Designing a minibinder for a Hymenobacter RimJ/RimL acetyltransferase

The target is a RimJ/RimL family protein N-acetyltransferase from Hymenobacter.

Target sequence: MITLVPLLPENVVCFYRWLRDKQVIEYSMSVFATLRTEEDIDHWYAATLQDKKSINLGIYLQETNELIGYAGISSLSQVNQSGEYFILLGEKAYWGRGIGTEVTRQVLALGFAVHGLNRIMLTVSEPNVGGLKAYAKAGFVVEGRLRKACFRNKEFHDKILMSVLQSEWQSQLAAAGLTVPG

Starting binder: MKKAIKLSPEQEKEYAALVRANAPEIYKEFEKAKKTNPDLTVVEFLAAMAHDDRNGKFSKLFQ

All structures and binding effects here are computed predictions, with no experimental measurements behind them.

1. What do A4L, L7N and S59T do together? They are predicted to impair binding. In the binder's opening loop, Ala4 only grazes target Asn65, whereas Leu4 lies against target Thr3, Val5, Tyr60 and Asn65. But the binder shifts: its Ile5 leaves target Val5 and Tyr60, and its Lys3 loses a backbone hydrogen bond to target Asn65. Polar Asn7 also gives up leucine's contact with target Val5 and Pro6, while binder position 59 stays off the interface. The losses seem to outweigh the gains, and the starting design remains the incumbent.

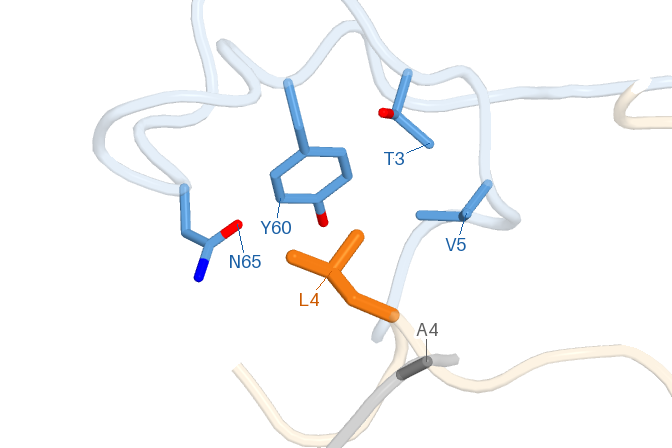
A4L near target Thr3, Val5, Tyr60 and Asn65, with the old binder laid onto the new pose, the old side chain gray, the new one orange and target residues blue. These views use one predicted model apiece and draw its polar contacts as dashes; the text counts only contacts that most of the models share.

2. How does E29S, in the binder's second helix, fare? It is expected to enhance affinity. Glu29 merely brushes target Leu178 and Thr179, but Ser29 forms a hydrogen bond to the backbone of target Val180. A short hydroxyl side chain may suit this largely nonpolar loop better than a long, charged one. E29S is carried forward in the new incumbent.

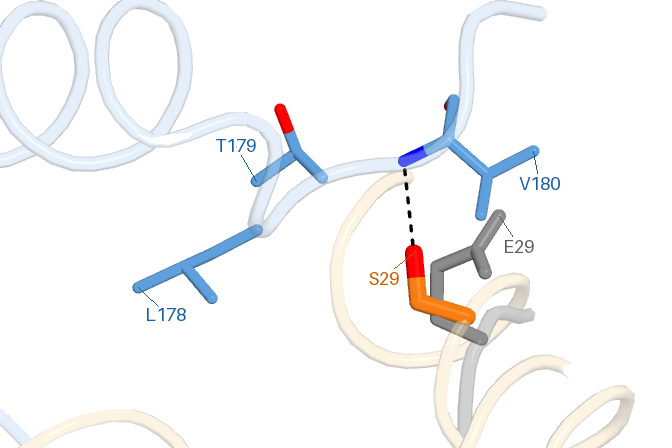
E29S beside target Leu178, Thr179 and Val180.

3. Does reversing a charge with R54D matter? The mutation is predicted to be neutral. Neither arginine nor aspartate at this binder loop position makes lasting contact with the target, which probably explains the indifference. The incumbent stays.

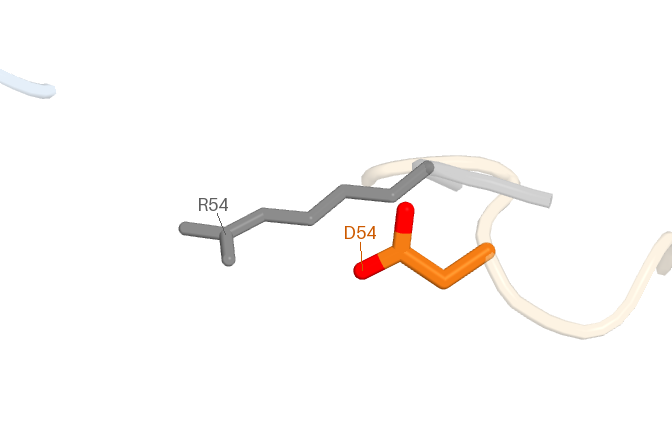
R54D, with no target residue close enough to be drawn.

4. What about D53L, next door? It is predicted to be harmless, though no improvement. Binder Asp53 has no stable partner, while Leu53 reaches target Gln172, Leu173 and Leu178. However, binder Arg54 now sits close to target Arg105, and repulsion between these positive charges may cancel the added hydrophobic contact. The mutation is not kept.

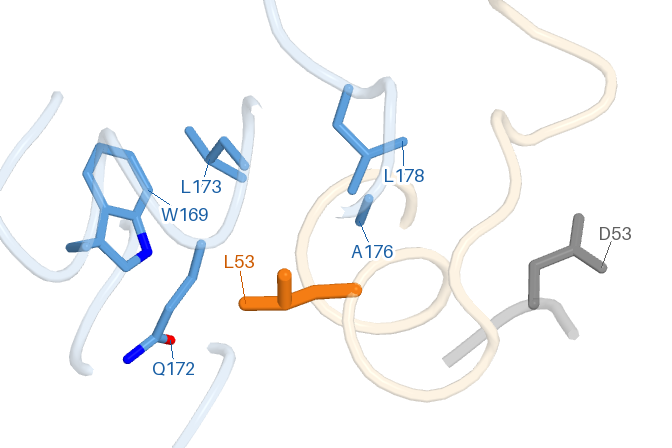
D53L near target Gln172, Leu173 and Leu178, with the old binder laid onto the new pose.

5. What happens with L18Y in the binder's first helix? It is expected to reduce affinity sharply. Leu18 rests on target Val114, a good match of aliphatic side chains. With tyrosine, the model cannot place the binder reliably, so the new contacts are unknown. The larger ring may simply not fit, and Leu18 stays.

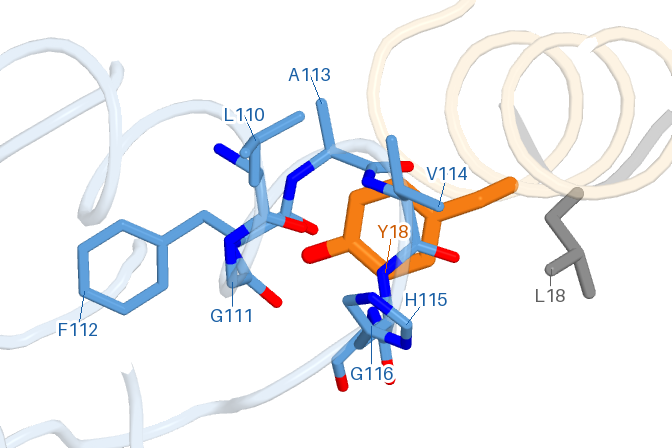
L18Y near target Ala113, Val114 and His115, with the variant laid onto the earlier design's pose.

6. How does the combination K3G, A4L and R54D compare? It is predicted to be deleterious. Binder Gly3 keeps the backbone hydrogen bond to target Asn65, Leu4 skims that residue just as alanine does, and Asp54 remains free. These contacts do not explain the decline. Since R54D alone is predicted to be neutral, suspicion falls on the opening loop. The incumbent holds.

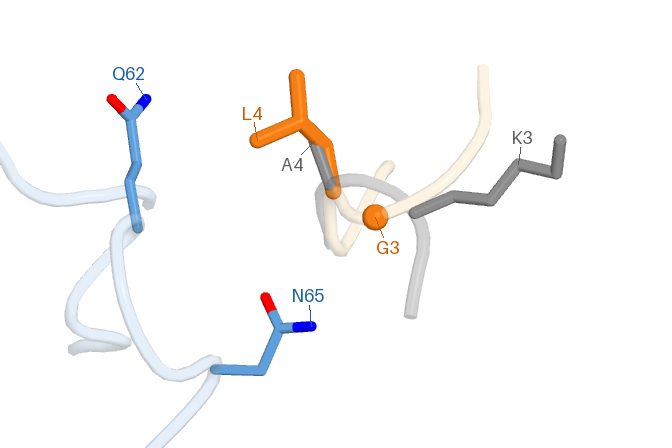
K3G and A4L near target Gln62 and Asn65.

7. And if D53L and R54D come with M49A? This step is expected to hurt binding. Binder Leu53 contacts target Arg105, Gln172, Leu173 and Leu178, and Asp54 forms a salt bridge with that arginine. In the binder's third helix, though, Met49 covers target Trp169 and Leu173, while Ala49 only grazes target Leu178. Losing that hydrophobic cover is the likeliest cost, although M49A is not tested alone. Nothing is carried forward.

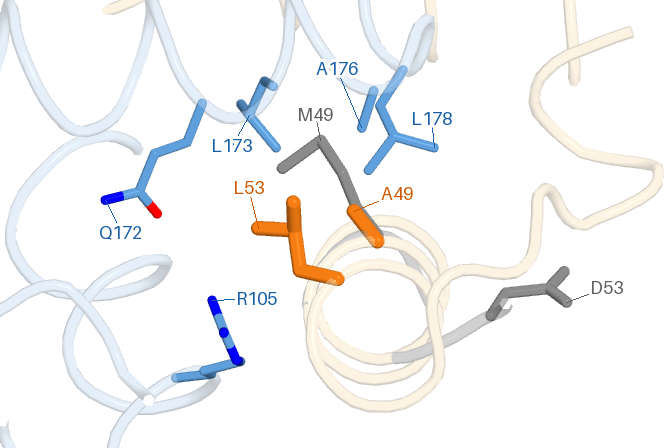
D53L and M49A near target Arg105, Leu173 and Leu178, with the old binder laid onto the new pose.

8. What comes of T41G, A50M and R54D? Together they are predicted to improve binding. Binder Ala50, in the third helix, touches target Arg105 and Gln106. Met50 trades the glutamine contact for target Ala109, Trp169 and Leu173, its flexible, nonpolar chain spanning two target helices. Binder Lys2 also gains a hydrogen bond to the backbone of target Thr64, and binder Lys57 meets target Ala176, while binder Leu46 eases away from target Ala113. Loop positions 41 and 54 of the binder have no lasting contacts before or after, so Met50 is a plausible cause, but this step does not isolate it. All three mutations join E29S in the incumbent.

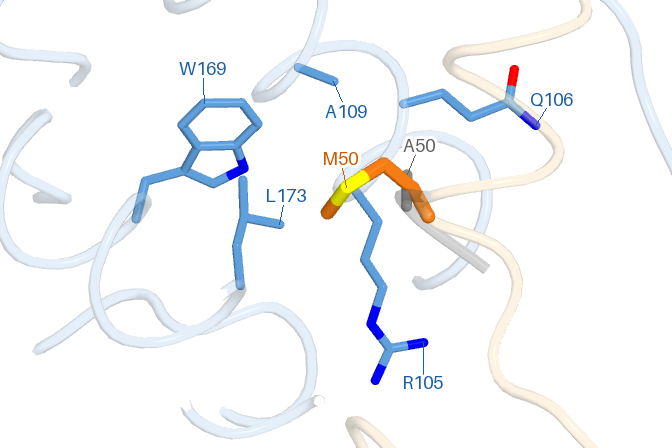
A50M among target Arg105, Gln106, Ala109, Trp169 and Leu173.

9. Does removing one carbon with I26V make a difference? Yes, it is predicted to be harmful. Both side chains, in the binder's second helix, touch target Trp169, but valine may cover the ring less fully. Farther away, binder Lys2 loses its hydrogen bond and binder Leu7 leaves target Val5 and Pro6, hinting at a wider readjustment. Ile26 is retained.

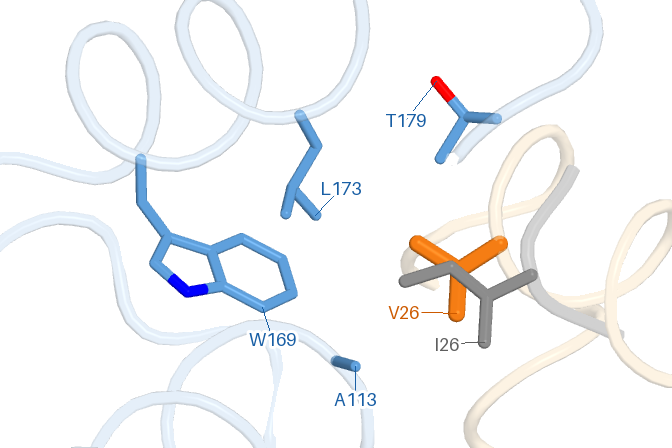
I26V near target Ala113, Trp169 and Leu173.

10. Where do A4L, M49A and D53L lead? They are predicted to impair binding severely. Binder Met49 now contacts target Trp169, Leu173 and Leu178, and alanine keeps only a faint touch on the last. Binder Leu53 reaches target Arg105 and Leu178, but binder Asp52 loses its contact with the arginine. Position 4 of the binder still only brushes target Asn65. As in step 7, Leu53 appears unable to stand in for Met49, though the mutations cannot be separated here. The incumbent is unchanged.

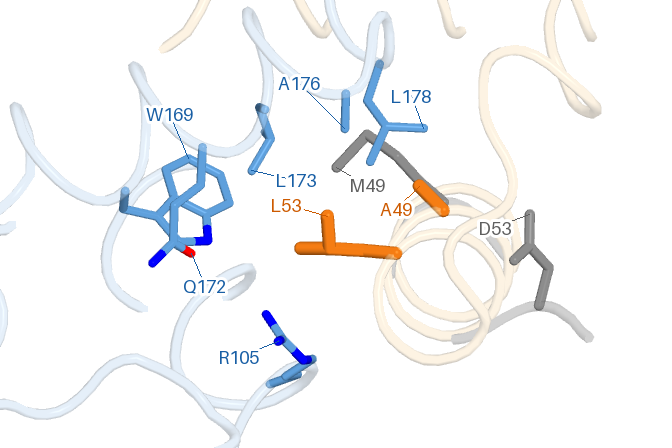
M49A and D53L near target Arg105, Trp169, Leu173 and Leu178.

11. What is the effect of L46F, F58Y and L61Q? The set is expected to reduce affinity greatly. In the incumbent, Leu46 skims the target helix from Ala109 to Val114. In the binder's fourth helix, Phe58 lies against target Arg105, Leu173, Ala176 and Leu178, and Leu61 against target Ala175. The variant has no trustworthy modelled pose, so added bulk at 46 and added polarity at 58 and 61 are only possible explanations. None is kept.

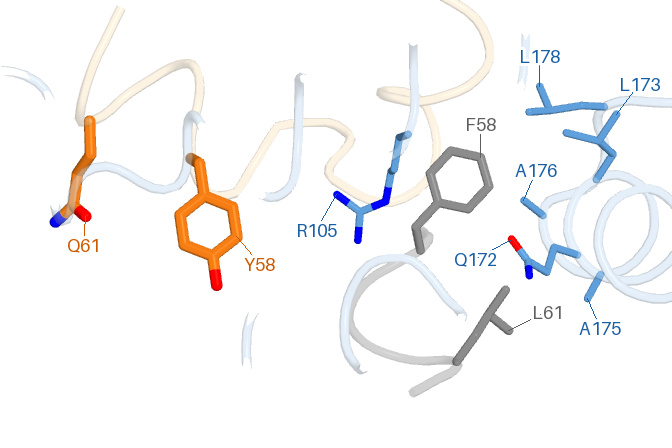
F58Y and L61Q near target Arg105, Leu173, Ala175 and Leu178, with the variant laid onto the earlier design's pose.

12. What does A4L do on its own? It is predicted to be deleterious. Leucine exchanges alanine's glancing contact with target Asn65 for one with target Gln62, and the binder moves. Its Lys2 loses the hydrogen bond to target Thr64, its Met49 leaves target Leu173, and its Lys57 leaves target Ala176. A4L may therefore have contributed in steps 1, 6 and 10, though its differing contacts suggest no single mechanism. Ala4 stays.

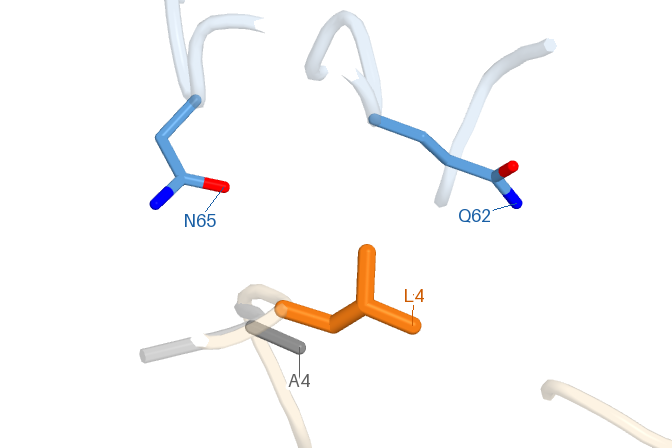
A4L beside target Gln62 and Asn65.

13. How do I5W, L46M and F58L play out? Their net effect on binding is predicted to be neutral. Binder Ile5 contacts target Val5, Tyr60 and Asn65. Trp5 drops the valine, adds target Thr3 and Gln62, and hydrogen-bonds to the latter's backbone. Binder Ala4 gains a backbone hydrogen bond to target Asn65, while binder Lys2 and Lys3 lose their hydrogen bonds. Met46 sits as lightly as leucine, and the smaller Leu58 keeps target Arg105 and Leu178 but loses target Leu173 and Ala176. Gains and losses may balance, and the incumbent remains.

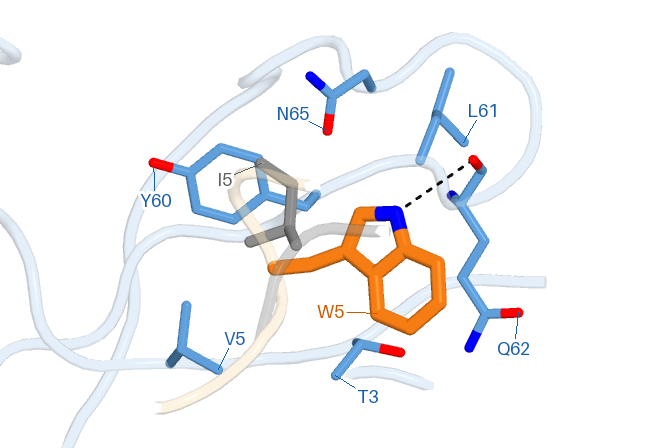
I5W among target Thr3, Val5, Tyr60, Gln62 and Asn65.

14. What follows from Y15M in the binder's first helix? It is predicted to be very harmful. Tyr15 leans on target Val114, and with methionine no dependable binding position emerges. The rigid ring may provide a surface, or a support for the binder's fold, that a flexible chain cannot. Tyr15 is kept.

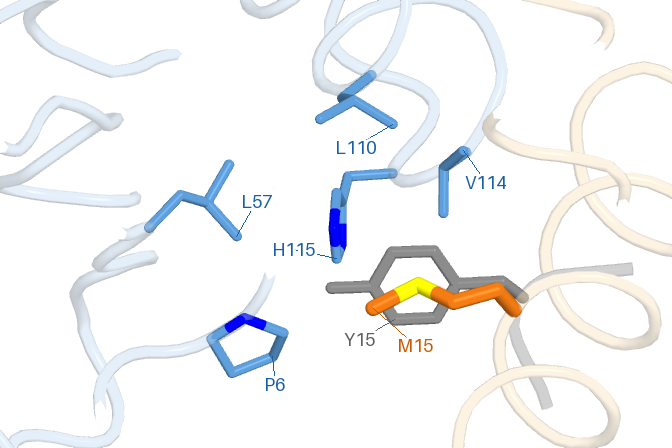
Y15M near target Leu110, Val114 and His115.

15. What results from L18Q, E25F and M50A? They are expected to hurt binding substantially. Binder Gln18 still touches target Val114, but offers a polar amide to a nonpolar partner. Phe25, in the binder's second helix, contacts target Thr179, where glutamate only brushes target Val180 and Pro181. Binder Ala50 falls back to target Arg105 and Gln106, abandoning target Ala109, Trp169 and Leu173. This fits an important role for Met50, though the other mutations may share the cost. The incumbent stands.

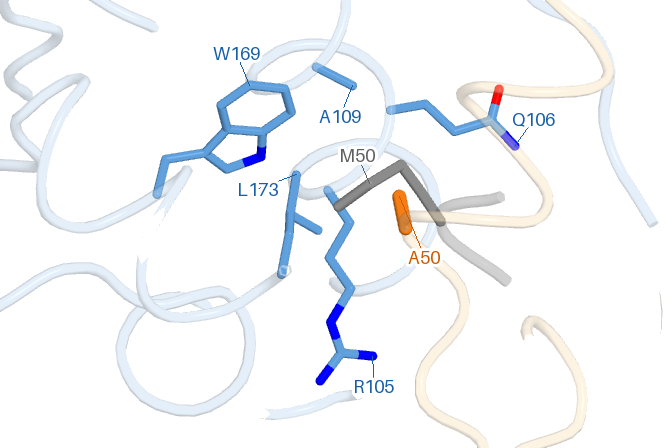
M50A among target Arg105, Gln106, Ala109, Trp169 and Leu173.

The best design comes from step 8 and carries E29S, T41G, A50M and R54D. It is predicted to bind far better than the start, and its interface is modelled with confidence.

Final binder: MKKAIKLSPEQEKEYAALVRANAPEIYKSFEKAKKTNPDLGVVEFLAAMMHDDDNGKFSKLFQ

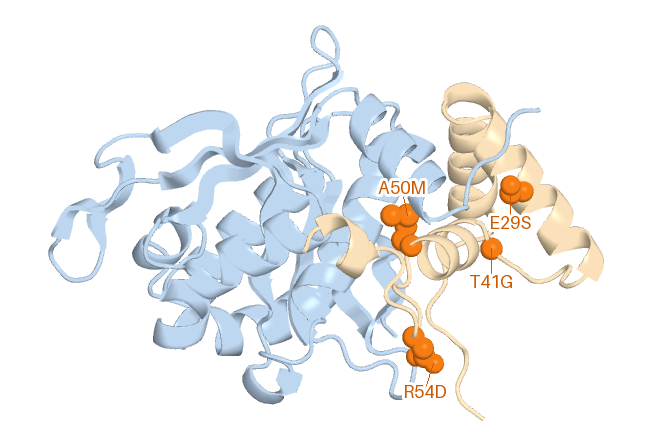
The whole final complex, with the target pale blue, the binder pale orange and side chains that differ from the start as orange spheres.

For this target, the predictions favor hydrophobic cover in two places. Around target Trp169, Leu173 and Leu178, they favor isoleucine at binder position 26, long nonpolar chains such as methionine at 49 and 50, and a hydrophobic residue at 58. At target Val114, they favor an aromatic ring at binder position 15 and leucine at 18, alongside a backbone hydrogen bond from binder Asn22.

At the edges, the favored design uses hydrogen bonds from its opening loop to target Thr64 and Asn65, nonpolar Ile5 and Leu7 against target Val5, and a salt bridge from Asp52 to target Arg105. Serine is preferred to glutamate at binder position 29, although its hydrogen bond is not a steady feature of the final model.

The predictions argue against leucine at binder position 4, methionine at 15, tyrosine at 18 and valine at 26, and, less directly, against alanine at 49 or 50. Extra contacts at binder position 5 or 53 bring no predicted gain in the combinations tried, so a new contact should be weighed against what the rest of the interface gives up.